Client: The target is a Streptomyces TipAS antibiotic-recognition domain-containing protein: MSTTGGCRFAELMVAGTPVDDGAVQAEVDVHYQGVCRFWPPNAAAYKGLGRTYVDDPQFRVNFDRIAEGLAVYQRDAMVVYADARLD

The starting nanobody is: QVQLVESGGGSVQPGESLRLSCQASGRISSFLTMAWYRQAPGKQRELVARINLLDETEYGDSAWGRFTISRDNTRNTVYLQMTSLNVEDTAVYYCNGIRMSPNNVYDAGDYWGRGTQVTVSS

Co-folded model of the target and the binder:
Amino acid sequence: MSTTGGCRFAELMVAGTPVDDGAVQAEVDVHYQGVCRFWPPNAAAYKGLGRTYVDDPQFRVNFDRIAEGLAVYQRDAMVVYADARLD
Amino acid sequence: QVQLVESGGGSVQPGESLRLSCQASGRISSFLTMAWYRQAPGKQRELVARINLLDETEYGDSAWGRFTISRDNTRNTVYLQMTSLNVEDTAVYYCNGIRMSPNNVYDAGDYWGRGTQVTVSS
């Protein structure tokens, strides 16, 4: 079963869950709190990290190996989170 | 495995300038932050300057007004321009980078170069 955020995001995506759904945003919050352990990004920085997941081949391959389109789905979910909760 | 390699250190006289470079084996655009730290003999390592993926900068107290951090994504390099150097700036300068792990995006690698010596003496 899902033991990482990637697996949970993939299940939500395959189910057709919109990125602004509460279940998706709860998973983004888990991811955000994980990033904060290293450096707490503001809204623009968190969106930039999401763009890295899509644009950097090392990240893109690992996301899309779990499920096709997952990097884009997670990037879009992170944008919603940043706009709603971050400065 | 990411590697960070510093260069540009050396011996200078008080009042002179020096530019340090840090070249990364991975793309610096994928780092959350890159930074310069320094450690003088008998002292704790201290932050000199930090730059994030949006080019927003933060400076330690020792660097204020004299040092500038910048990056060049096309050359994959982070710079520290140091001016008005004094004896108290003598230290080993370390490049640091924090990059999210492509294999586990809930975790990051904390990477350090081997350091470059800066010596300011009259």

Consultant: All structures and binding effects here come from computation, not measurement.

Client: How does the binder fare with L32P in CDR1 and P102K in CDR3, numbering sequentially along each chain?

Consultant: It is predicted to fare worse than its parent, the starting design. One loop gains a rigid proline and another loses one, but neither design has a reliable pose, so contacts cannot explain it.

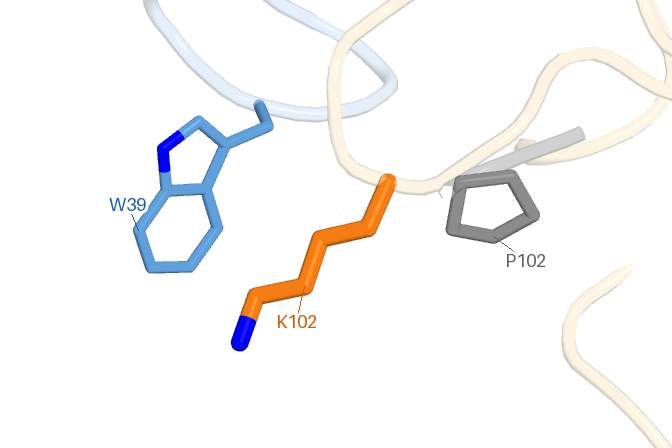
P102K near target W39, with the old binder overlaid on the new pose, the old side chain gray, the new orange and the target blue. The close-ups each come from a single predicted structure, whose polar contacts are dashed; the text counts only contacts that most of the models share.

Client: Would you expect L53I and L54F, in CDR2, to loosen its hold?

Consultant: Yes, the modelled hold loosens. Both positions stay hydrophobic, one branching nearer the backbone and one turning aromatic, and the pose remains uncertain.

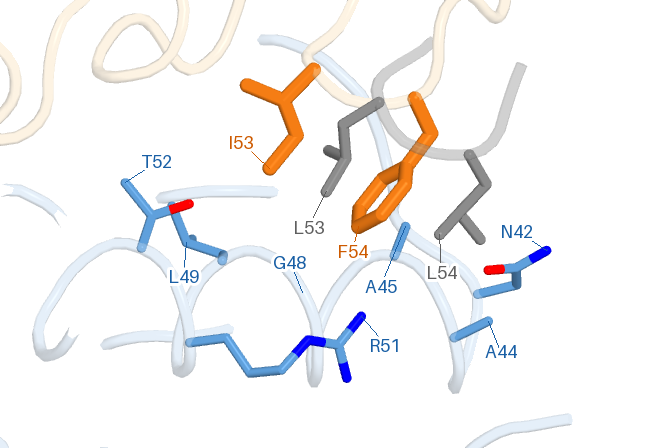
L53I and L54F with target A44, A45, G48 and R51.

Client: Does L32I with P102R reduce affinity?

Consultant: Yes, predicted affinity falls. CDR1 changes only subtly while CDR3 gains a positive charge, and no dependable contacts emerge.

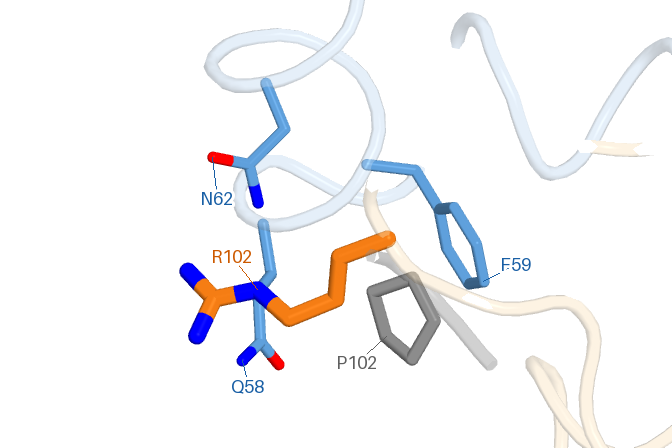
P102R with target Q58, F59 and N62.

Client: How does L32P with P102R compare with the parent?

Consultant: It computes as worse, with no settled pose. Neither proline nor isoleucine at 32 makes this arginine variant an improvement.

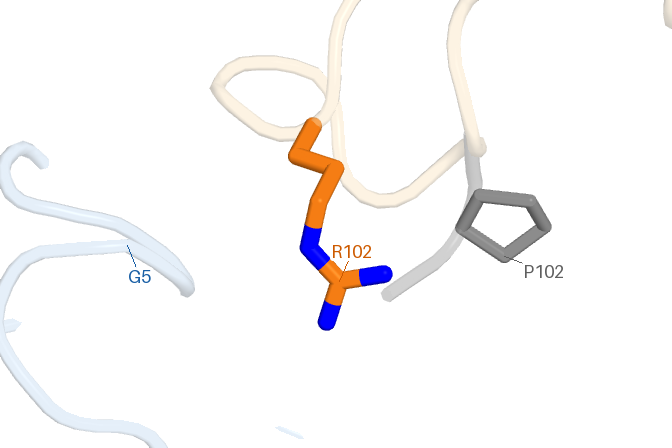
P102R near target G5, with the old binder overlaid.

Client: Would M100I and A108S, in CDR3, weaken the grip?

Consultant: Yes, the predicted grip weakens. A flexible methionine becomes branched and an alanine becomes polar, but where they land is unclear.

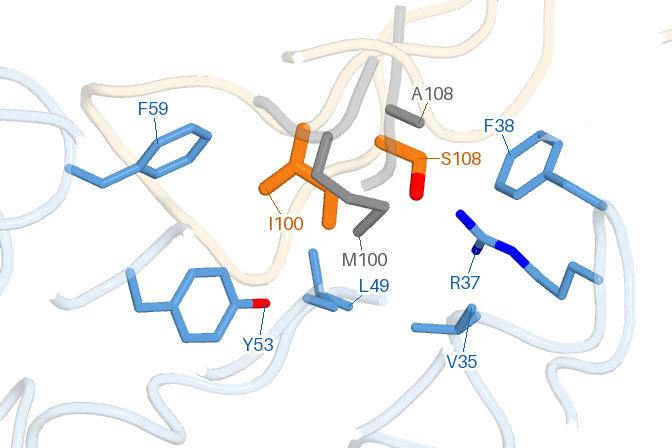
M100I and A108S with target V35, F38, L49 and F59.

Client: Does P102G with A108P lower affinity?

Consultant: Yes, modelled affinity drops. Moving the proline should free one part of CDR3 and stiffen another, yet the binder's placement stays unresolved.

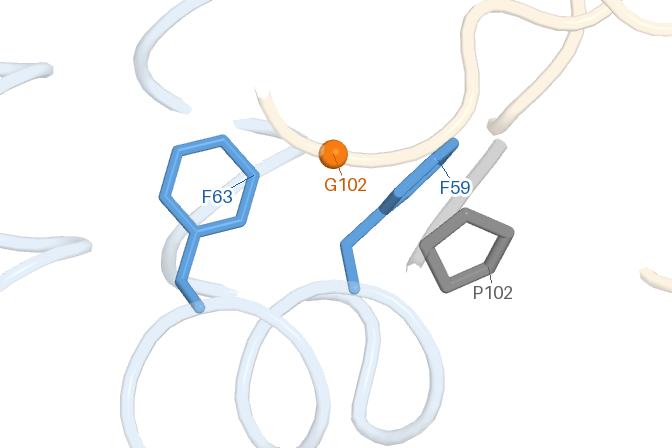
P102G near target F59 and F63, with the old binder overlaid.

Client: How do L53Q and P102A fare?

Consultant: Worse, by prediction. CDR2 turns more polar and CDR3 loses its proline ring, with no trustworthy interface to interpret.

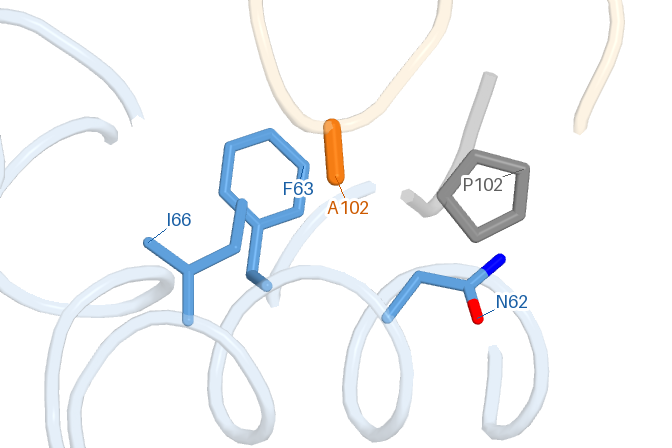
P102A near target N62, F63 and I66, with the old binder overlaid.

Client: Would you expect M100T with V105F to loosen the hold?

Consultant: Yes, I would expect it to. One CDR3 side chain shrinks and the other grows, and the binding geometry is still undetermined.

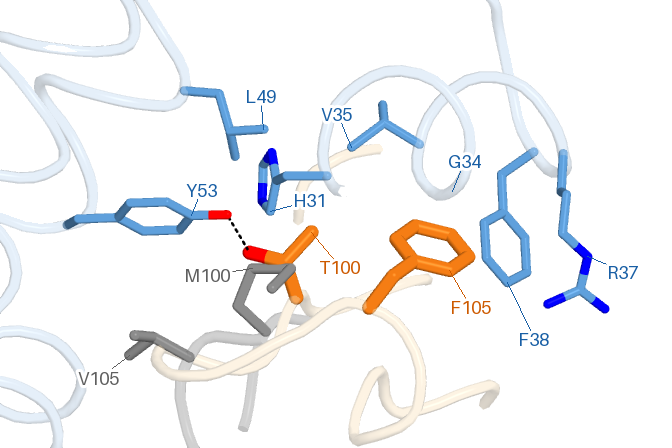
M100T and V105F near target H31, V35 and Y53, with the old binder overlaid.

Client: Do R99L and S101T cost affinity?

Consultant: Yes, computed affinity decreases. CDR3 loses a charge and becomes greasier without finding a convincing pose.

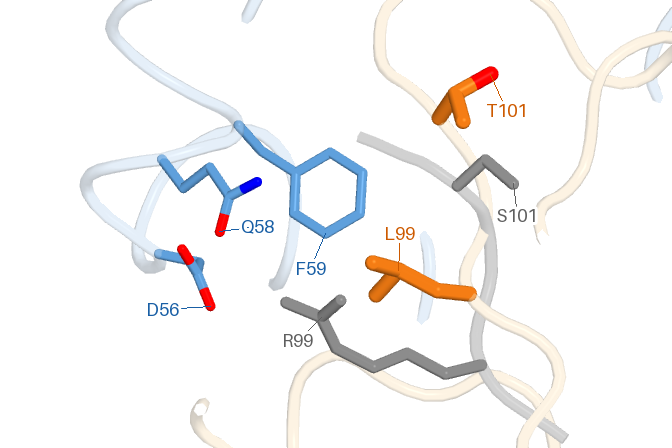
R99L and S101T with target D56, Q58 and F59.

Client: How does L53Y with P102S compare?

Consultant: It is predicted to do worse. An aromatic ring enters CDR2 and a small polar residue enters CDR3, but no contacts can be assigned.

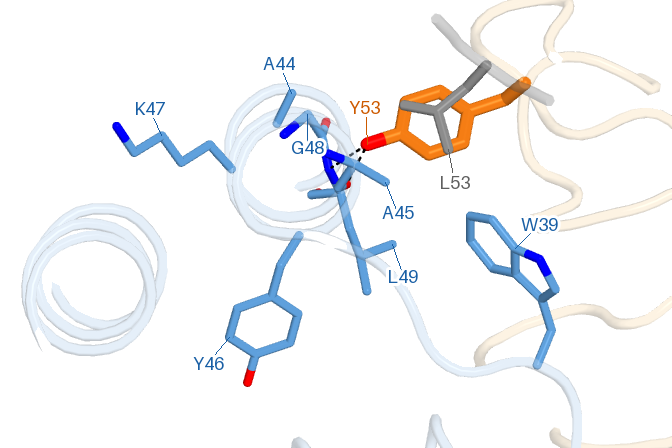
L53Y with target W39, A45, G48 and L49.

Client: Would P102A and Y106R slacken the hold?

Consultant: Yes, the modelled hold slackens. CDR3 trades an aromatic ring for a charge and loses its proline, and the pose is again unreliable.

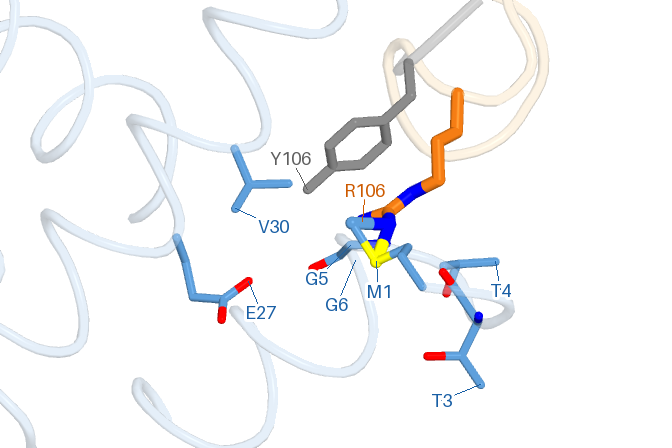
Y106R with target G5, E27 and V30.

Client: Does P102R with A108V reduce affinity?

Consultant: Yes, predicted affinity declines, with no structural explanation available. Every replacement of P102 so far loses, but always alongside another mutation, so the proline's own worth is unproven.

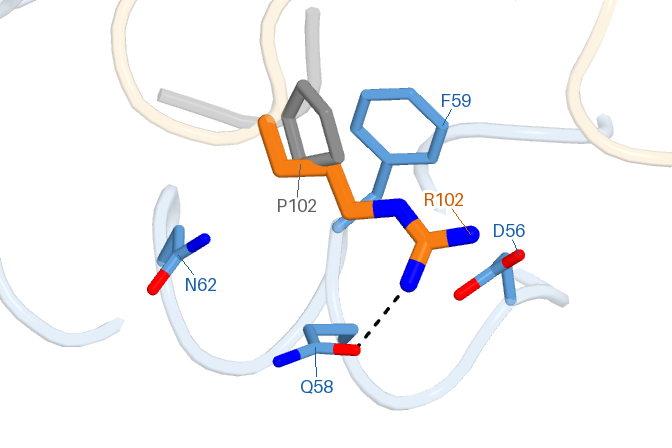
P102R with target D56, Q58, F59 and N62.

Client: How does the binder fare with L54E and N103S?

Consultant: It is predicted to fare better, and it becomes the parent. A credible pose appears. In CDR2, E54 lies against target A44 and forms a salt bridge with target R51, which leucine could not do. In CDR3, S103 shares a backbone-to-backbone hydrogen bond with target M1. The charge pairing plausibly helps, but the two mutations cannot be credited separately.

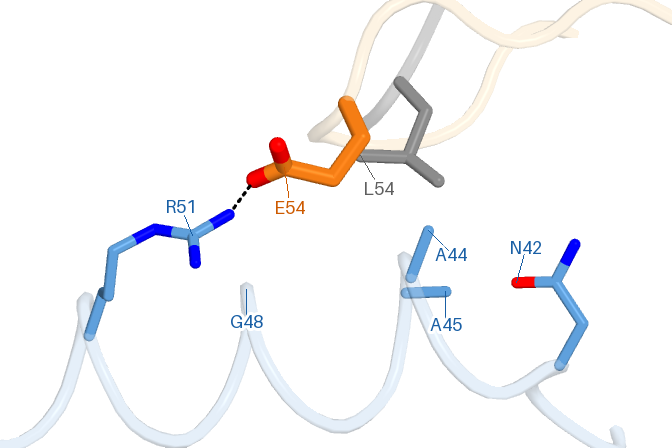
L54E with target N42, A44 and R51.

Client: Would you expect L53D and V105Y to loosen this new parent's hold?

Consultant: Yes, the predicted hold loosens, and the pose becomes uncertain. In the parent, L53 rests on target A45 and G48, while V105 nestles among target M1, Y53, F59 and F63. Aspartate probably suits the first, nonpolar patch poorly, and tyrosine may crowd the aromatic cluster.

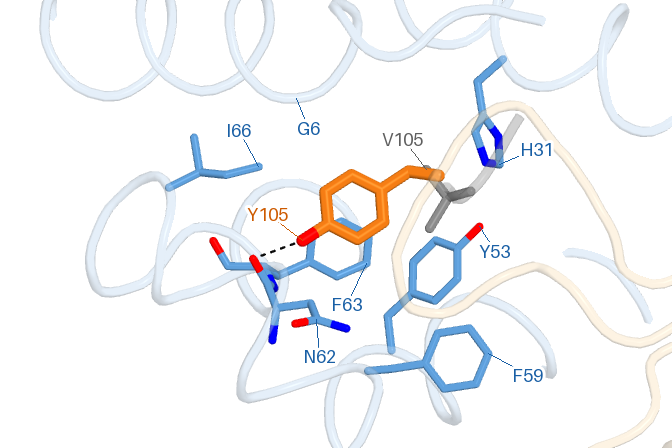
V105Y with target H31, Y53, F59 and F63.

Client: Does I98L with A108P, both in CDR3, reduce affinity?

Consultant: Yes, modelled affinity falls sharply, and no reliable pose survives. The parent's I98 only grazes target F38 and W39, while A108 sits against F38. Such modest contacts hardly explain the loss. Proline may distort the loop, though leucine's different branching could also matter.

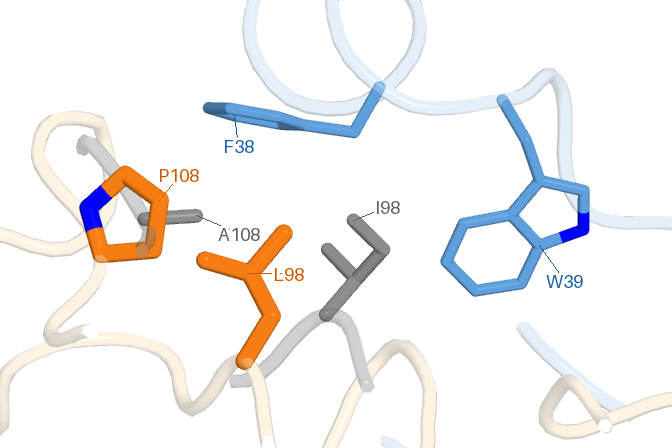
I98L and A108P with target F38 and W39.

Client: How do T33S, in CDR1, and S101K, in CDR3, compare with the parent?

Consultant: They are predicted to do far better, and both carry forward. Their own contacts hardly change: S33 lies against target W39 as threonine did, and K101, like serine, just brushes target F59. Elsewhere, binder S30 gains a hydrogen bond to target D56, and binder P102 loses its backbone bond to target N62. Dropping threonine's methyl may let CDR1 settle differently, and lysine may suit a negatively charged target, but the contacts do not establish the cause.

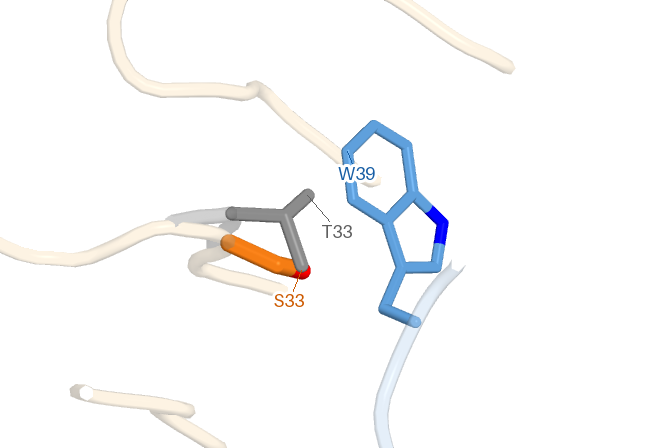
T33S with target W39.

Client: Would R27Y, in CDR1, with Y106F weaken the grip?

Consultant: Yes, the computed grip is much weaker. R27 only skims target D55, D56 and P57, whereas Y27 presses against both aspartates and bonds to D56 through its backbone. F106 keeps tyrosine's contacts with target G5, V30 and H31 and adds F9, but loses the backbone hydrogen bond to target R37. Binder S30 gives up its D56 bond and meets target F59, while binder L32 moves from target P41 toward V35 and F38, and binder L53 leaves target G48. The new packing apparently cannot repay those losses, and removing a positive charge near two aspartates may also hurt.

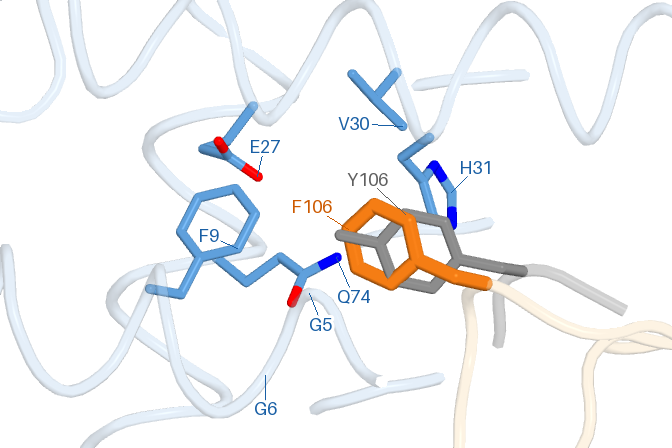
Y106F with target G5, F9, V30 and H31.

Client: Does L53S with S103Y lower affinity?

Consultant: Yes, predicted affinity drops steeply. L53 covers target G48, but the short serine scarcely reaches target A45. Y103 makes a backbone bond to target M1 in place of serine's to target S2. Binder L32 slides from target W39 and P41 to V35 and L49, and binder V105 loses its packing against target H31. That suggests the binder shifts into a poorer seating.

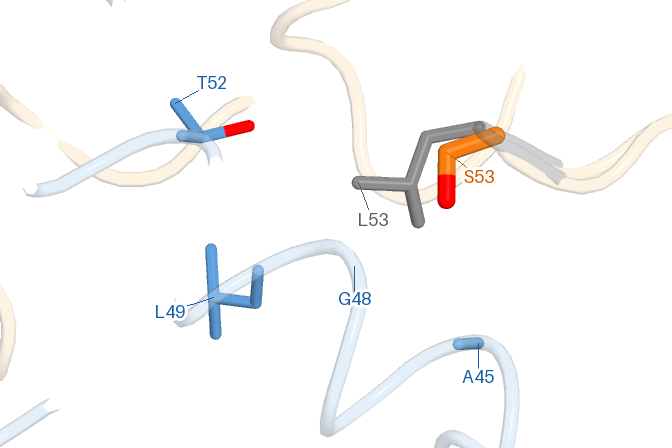
L53S with target A45, G48 and L49.

Client: How does L53M with A108W fare?

Consultant: Far worse, by prediction. M53 leaves target G48 for W39 and L49, while W108 contacts target F38 just as alanine does. Binder E54 picks up target W39 and a hydrogen bond to target N42's backbone. However, binder L32 and S33 both lose W39, and L32 trades target P41 for L49. The longer or bulkier side chain may displace CDR1 from the tryptophan.

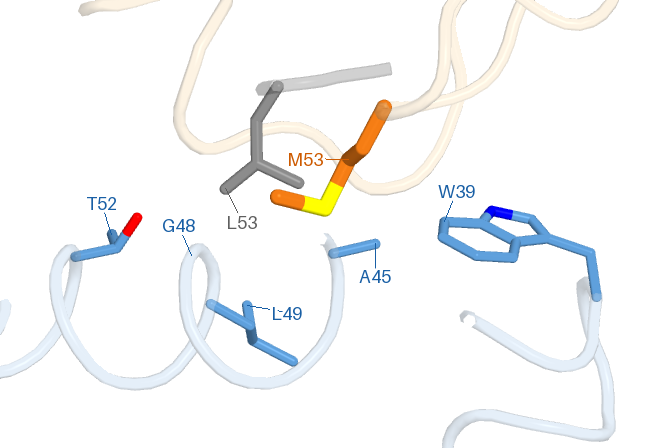
L53M with target W39, G48 and L49.

Client: Which design is best overall?

Consultant: The one carrying T33S, L54E, S101K and N103S, which has a confidently modelled interface and is predicted to bind far better than the start: QVQLVESGGGSVQPGESLRLSCQASGRISSFLSMAWYRQAPGKQRELVARINLEDETEYGDSAWGRFTISRDNTRNTVYLQMTSLNVEDTAVYYCNGIRMKPSNVYDAGDYWGRGTQVTVSS

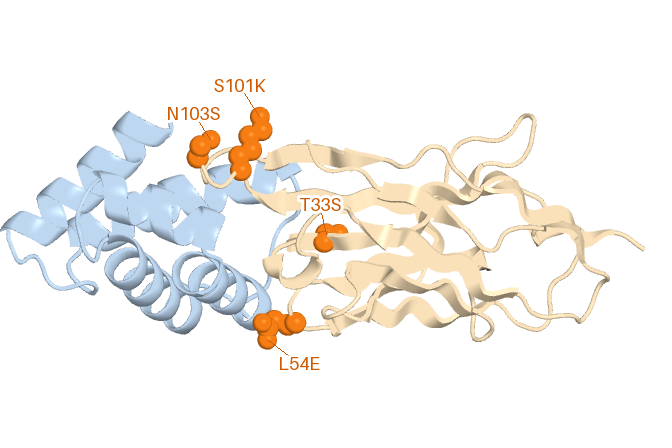
The whole final complex, with the target pale blue, the binder pale orange and side chains that differ from the start as orange spheres.

Client: What does this target want from a binder?

Consultant: The predictions favor nonpolar cover for its aromatic residues. Binder L32, S33, R50 and N52 gather around target W39, and binder I98 and A108 meet target F38. In CDR3, M100 spreads its flexible side chain over target V35, L49 and F59, with R99 and P102 also against F59. Compact V105 fits among target H31, Y53, F59 and F63, and aromatic Y106 lies on target G5, V30 and H31.

They also favor polar links, from binder S30 to target D56, from binder E56 to target N42, and from the backbone of binder S103, V105 and Y106 to target S2, H31 and R37. Leucine at 53 suits target G48. The best design has small serines at 33 and 103, lysine at 101 and glutamate at 54, which stays on target A44 although its salt bridge is no longer seen.

The predictions disfavor replacing L53, enlarging V105 or A108, and disturbing CDR1's contacts with target W39, P41 and D56. Since every mutation comes paired with another, these preferences remain inferences.